User: The target is a DUF956 family protein from Lactococcus.

Target sequence: MVESLNTVHDHVVDAVFISGFAKYGQIMVGDRAFEFFKNGNPNDHFAFRWSEIEKIEVEVHGEKVGRFFALILENHQKLRFSSNQTGPLMRVIRDRIGNEKIIKAPTFGRSLTKLFRKRRKS

Starting minibinder: MMTDEEVAREVRRLRRLMRRDPARAFRALMRVLRRASRARRRGGVSSASARRLNRLFQAYLRSQS

No binding measurements enter this discussion; every structure and outcome is predicted.

Would the binder bind better or worse after R41N?

Expert: Worse, by prediction. Arg41, on the binder's second helix, hydrogen-bonds to the backbone of target Asp10. Asparagine only grazes that residue, probably because it is too short to make the bond. The starting design remains the incumbent, the best so far.

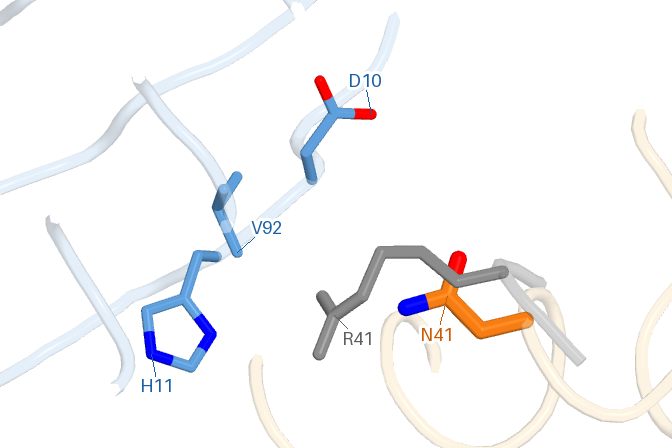
R41N near target Asp10, His11 and Val92, with the old side chain gray, the new one orange and target residues blue. Only one of the repeated predictions is pictured each time, with dashes for its possible hydrogen bonds; the discussion ignores those that don't recur across predictions.

User: Is the R41Y+Q58K mutant worth synthesizing if my goal is tighter binding?

Expert: No, it is predicted to bind far worse. Tyr41 gives up the bond to target Asp10 and finds no lasting contact. On the binder's third helix, Gln58 rests against target Glu3 and Ser4 and bonds to the Ser4 backbone; lysine leaves Glu3 and bonds to the Asn6 backbone instead. Either mutation could be responsible.

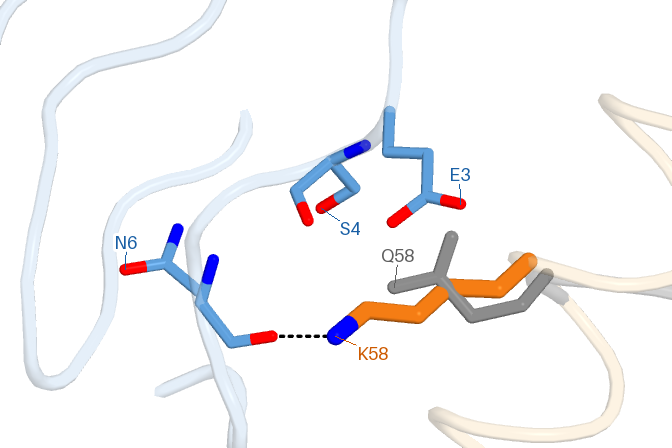
Q58K with target Glu3, Ser4 and Asn6.

User: Would M30P tighten or loosen the grip on the target?

Expert: Loosen it, in the model. Binder Met30 lies against target Val12, Gln26 and Met28, and proline keeps the latter two but loses Val12. Proline also lacks the backbone NH that a helix relies on, so it may strain the second helix.

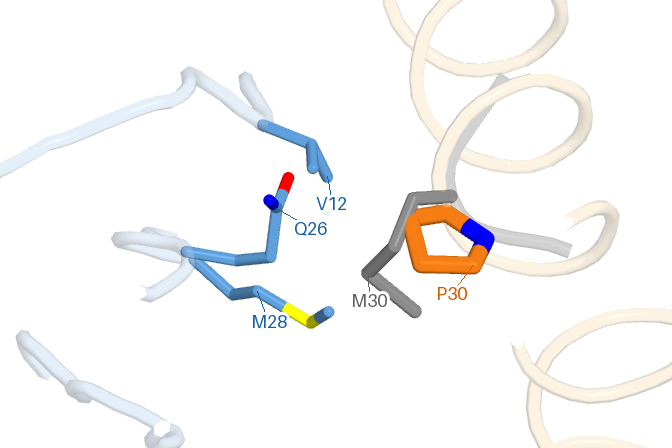
M30P with target Val12, Gln26 and Met28.

User: Is the L61W mutant a weaker or stronger partner for the target?

Expert: Much weaker, the prediction says. Binder Leu61 nestles among target Val2, Glu3, Phe37 and Pro42. Tryptophan also reaches Met1, Ser4 and His45, but the second helix pays: Phe26 leaves target Gln26, Arg34 loses its bond to the target Val12 backbone, and Ser37 leaves target Asp10. The large ring seems to push the binder out of position.

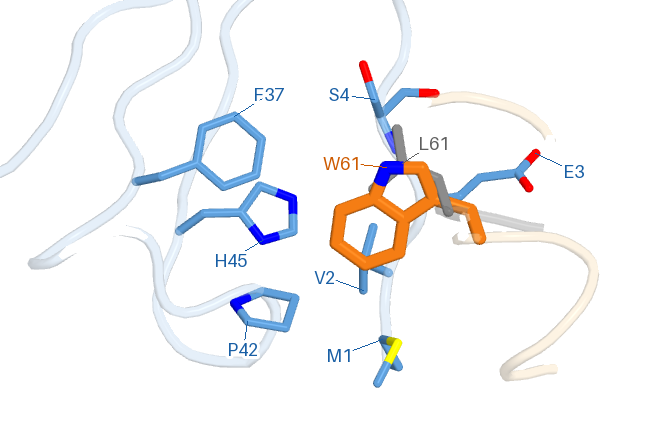
L61W, with the old binder laid onto the new pose, among target Met1, Val2, Glu3, Ser4, Phe37, Pro42 and His45.

User: Would binding be better or worse after Q58N?

Expert: Better, as computed, and this mutant becomes the incumbent. Binder Asn58 keeps the contact with target Glu3 and the hydrogen bond to the Ser4 backbone, though it no longer packs against Ser4. Target His9 now touches binder Asn54 instead of Phe57. A shorter amide may make the same bond with less flexibility to give up.

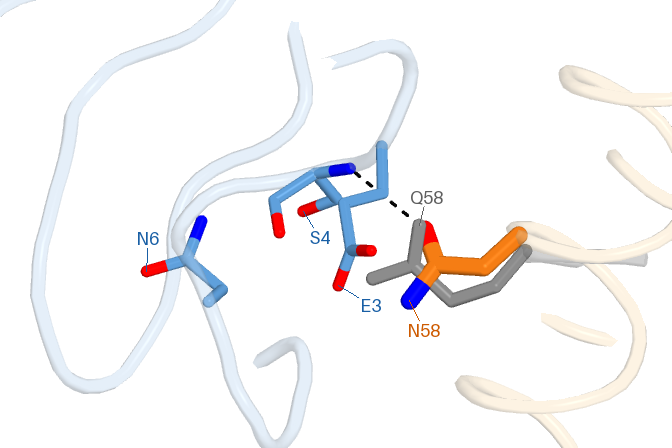
Q58N with target Glu3, Ser4 and Asn6.

User: Is R34F+Y60F worth making for tighter binding?

Expert: No, predicted binding is far worse. Binder Arg34 hydrogen-bonds to target Gln26 and the Val12 backbone. Phenylalanine lies against target Asp10, His11 and Val12 but can form neither bond, and binder Arg40 loses its salt bridge to Asp10 too. Binder position 60 only brushes target Pro42 with either ring, so R34F is the likelier cause, though it is not isolated.

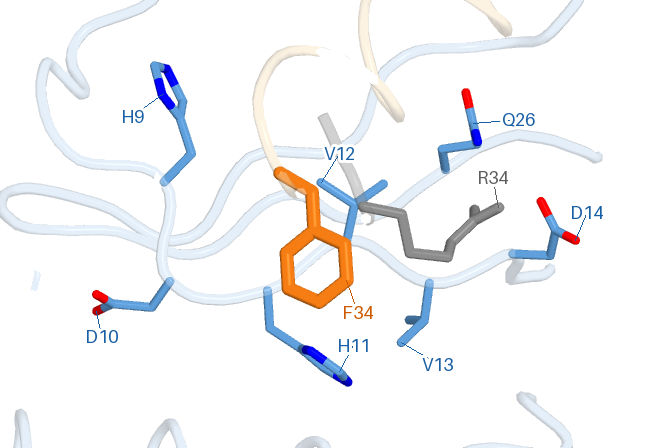
R34F with target His9 through Asp14, and Gln26.

User: Would R40K+N54D tighten or loosen the grip?

Expert: Loosen it greatly, by prediction. In the incumbent, binder Arg40 touches target Val8 and forms a salt bridge with Asp10, while binder Asn54 bonds to the target Asn6 backbone and touches Thr7 and His9. The mutant has no reliable modelled placement, so its contacts are unknown. Aspartate lacks asparagine's side-chain hydrogen-bond donor and brings a charge to the interface, which might contribute.

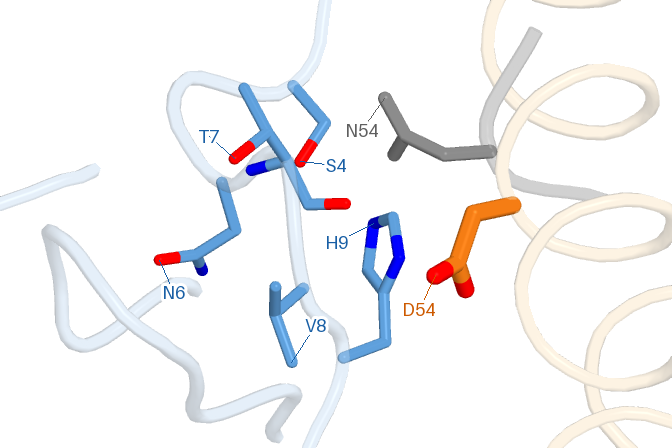
N54D with target Ser4, Asn6, Thr7, Val8 and His9.

User: Is N58K+Y60I a weaker or stronger partner?

Expert: Far weaker, it appears from the model, which cannot place the binder with any certainty. The mutations replace binder Asn58, with its bond to the target Ser4 backbone, and Tyr60, which hardly meets target Pro42. Lysine at 58 has now appeared in two poor mutants, which is suggestive, but both carry another mutation.

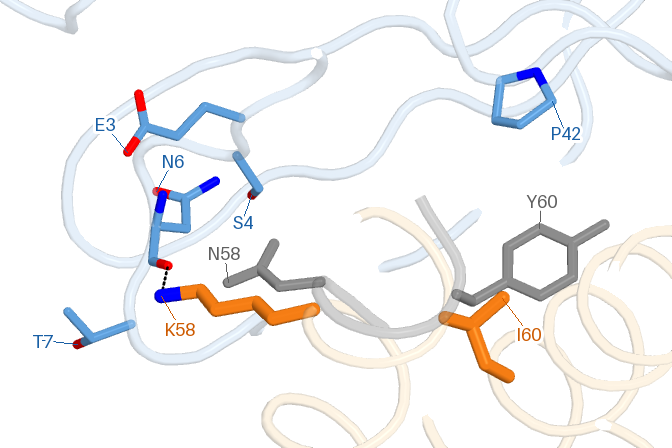
N58K and Y60I with target Glu3, Ser4, Asn6, Thr7 and Pro42.

User: Would the binder do better or worse with S37W+R40Y?

Expert: Far worse, as predicted, again without a dependable bound structure. Binder Ser37 sits against target Asp10, and Arg40 pairs with that residue's charge. Two bulky aromatics could crowd the spot, and tyrosine cannot supply the salt bridge, but the effects cannot be separated.

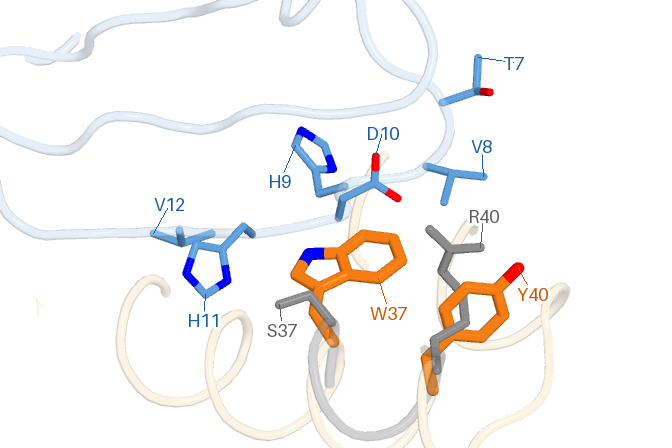
S37W and R40Y with target Thr7 through Val12.

User: Is L33M worth synthesizing to gain affinity?

Expert: Probably not; computed binding looks unchanged. Binder Leu33 skims target His9, Val12 and Met28. The longer methionine settles against His9 and Met28, yet the closer packing brings no evident gain, so the incumbent keeps leucine.

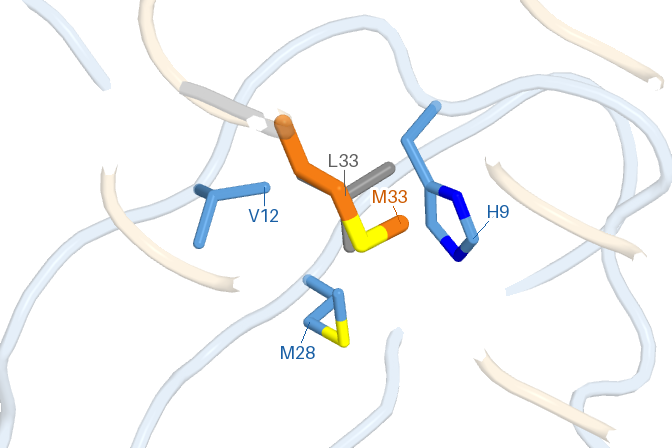
L33M with target His9, Val12 and Met28.

User: Would F26I+R62N tighten or loosen the grip?

Expert: Loosen it sharply, in the prediction, leaving no trustworthy placement. Binder Phe26 lies against target Gln26, Asn39 and Pro42, whereas Arg62 only just reaches target Val2 and Glu3 in the incumbent. Losing the broad ring is a plausible cause, although losing a positive charge near Glu3 may matter too.

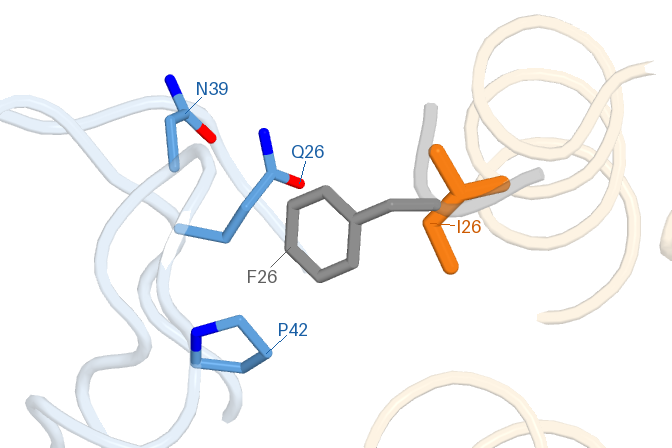
F26I with target Gln26, Asn39 and Pro42.

User: Does R51K make a weaker or stronger partner?

Expert: Apparently neither, going by the prediction. Binder Arg51 sits at the fringe, grazing target Thr7 and Val8. Lysine keeps the charge and leans on Val8, a small change that is not carried forward.

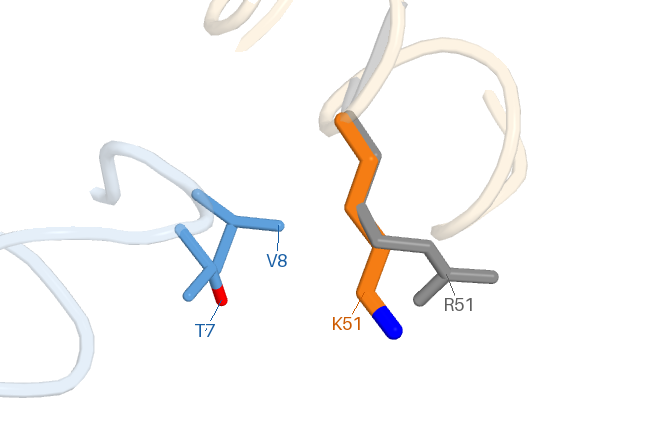
R51K with target Thr7 and Val8.

User: Would binding be better or worse after R40T?

Expert: Far worse, as modelled. Threonine has no stable contact with the target, so binder Arg40's salt bridge to Asp10 and its packing against Val8 both go. Binder Ala50 also loses target Val8. This single mutation shows that position 40 matters, probably through both reach and charge.

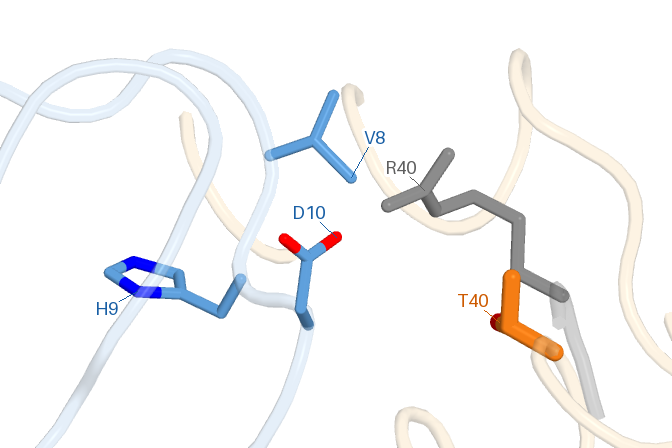
R40T with target Val8, His9 and Asp10.

User: Is R40K+R51M worth making for a tighter binder?

Expert: No, it is expected to bind worse. Binder Lys40 is still positive, yet holds neither target Asp10 nor Val8 steadily. Met51 grazes target Thr7 and Val8 just as arginine does. That points to position 40, without proving it: arginine's longer reach and flat, multi-donor tip may suit Asp10 in a way that charge alone does not.

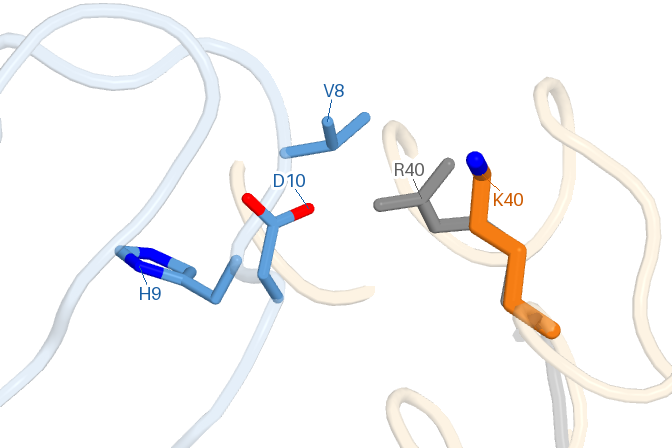
R40K with target Val8, His9 and Asp10.

User: Would F26W+N54V tighten or loosen the grip?

Expert: Tighten it, by prediction, and both mutations enter the incumbent. Binder Trp26 keeps phenylalanine's packing against target Gln26 and Pro42 and now hydrogen-bonds to Asn39, which the ring NH makes possible. Binder Val54 gives up asparagine's bond to the target Asn6 backbone but adds Val8 to its contacts with Thr7 and His9, suggesting that nonpolar packing can serve here. Binder Leu33 also closes on target Met28. Neither mutation can be credited alone.

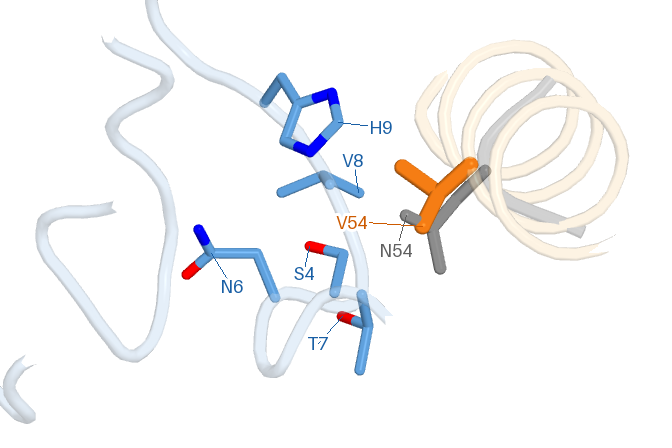
N54V with target Ser4, Asn6, Thr7, Val8 and His9.

User: Is S37A+F57L a weaker or stronger partner?

Expert: Neither, as far as the model can tell, so the incumbent stays. Binder Ala37 touches target Asp10 as serine does. Binder Phe57 spans target Ser4, His9, Met28 and Phe37, and leucine retains only Met28. New contacts may compensate: binder Trp26 reaches target Phe37, Tyr60 settles on target Pro42, and the Leu61 backbone bonds to target Asn43.

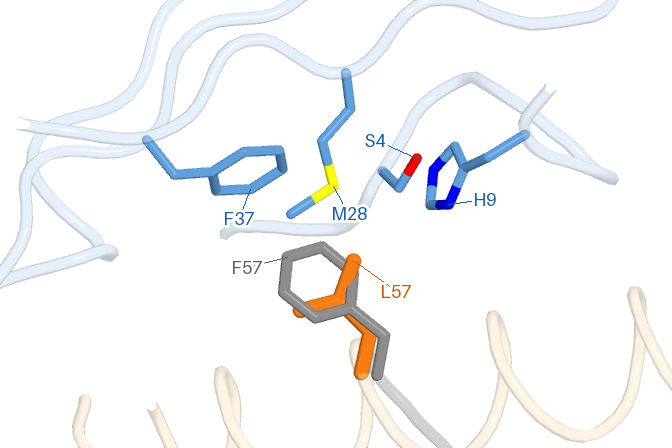
F57L with target Ser4, His9, Met28 and Phe37.

User: Would the binder bind better or worse after S37A alone?

Expert: Neither; predicted binding is similar, and serine stays. Either side chain rests against target Asp10, so the hydroxyl seems dispensable. This also suggests that F57L is roughly neutral in the preceding pair.

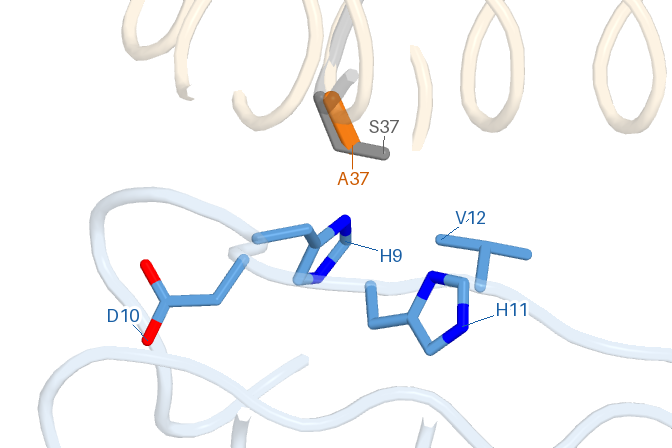
S37A with target His9, Asp10, His11 and Val12.

User: Which design comes out best overall?

Expert: The one carrying F26W+N54V+Q58N, which is predicted to bind far better than the starting design and has a confidently modelled interface.

Its sequence: MMTDEEVAREVRRLRRLMRRDPARAWRALMRVLRRASRARRRGGVSSASARRLVRLFNAYLRSQS

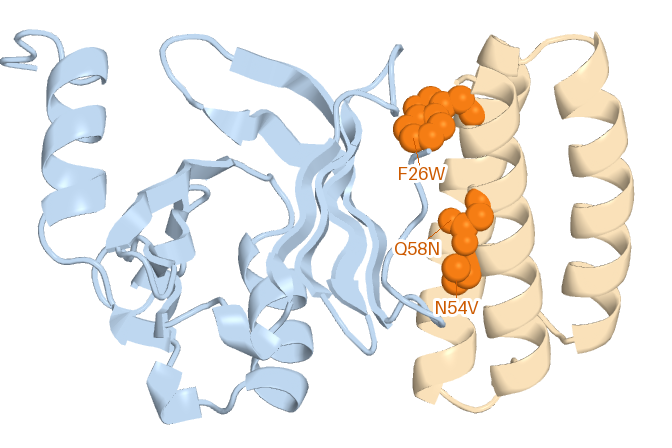
The whole final complex, with the target pale blue, the binder pale orange and side chains that differ from the start as orange spheres.

User: What does this target want from a binder?

Expert: The predictions favor arginines on the second helix facing the target strand from Asp10 to Asp14. Binder Arg40 pairs with Asp10, Arg41 bonds to its backbone, and in the final design Arg34 pairs with target Asp14 and bonds to Gln26. Every mutant replacing one of them fares worse, although only positions 40 and 41 are changed singly. On the same helix, the favored choices are a large aromatic at 26, against target Gln26, Asn39 and Pro42, methionine at 30, against target Gln26 and Met28, and a small residue at 37.

Along the third helix, which follows the target's N-terminal loop, they favor compact side chains: valine at 54, in combination with Trp26, asparagine at 58 for the target Ser4 backbone, and leucine at 61 against target Phe37 and Pro42. Binder positions 33, 51 and 57 appear to tolerate the conservative swaps tried.

They argue against proline at 30, tryptophan at 61 and losing those arginines, and less certainly against aspartate at 54 or lysine at 58. Extra contact alone does not improve predicted binding, especially when it costs hydrogen bonds elsewhere.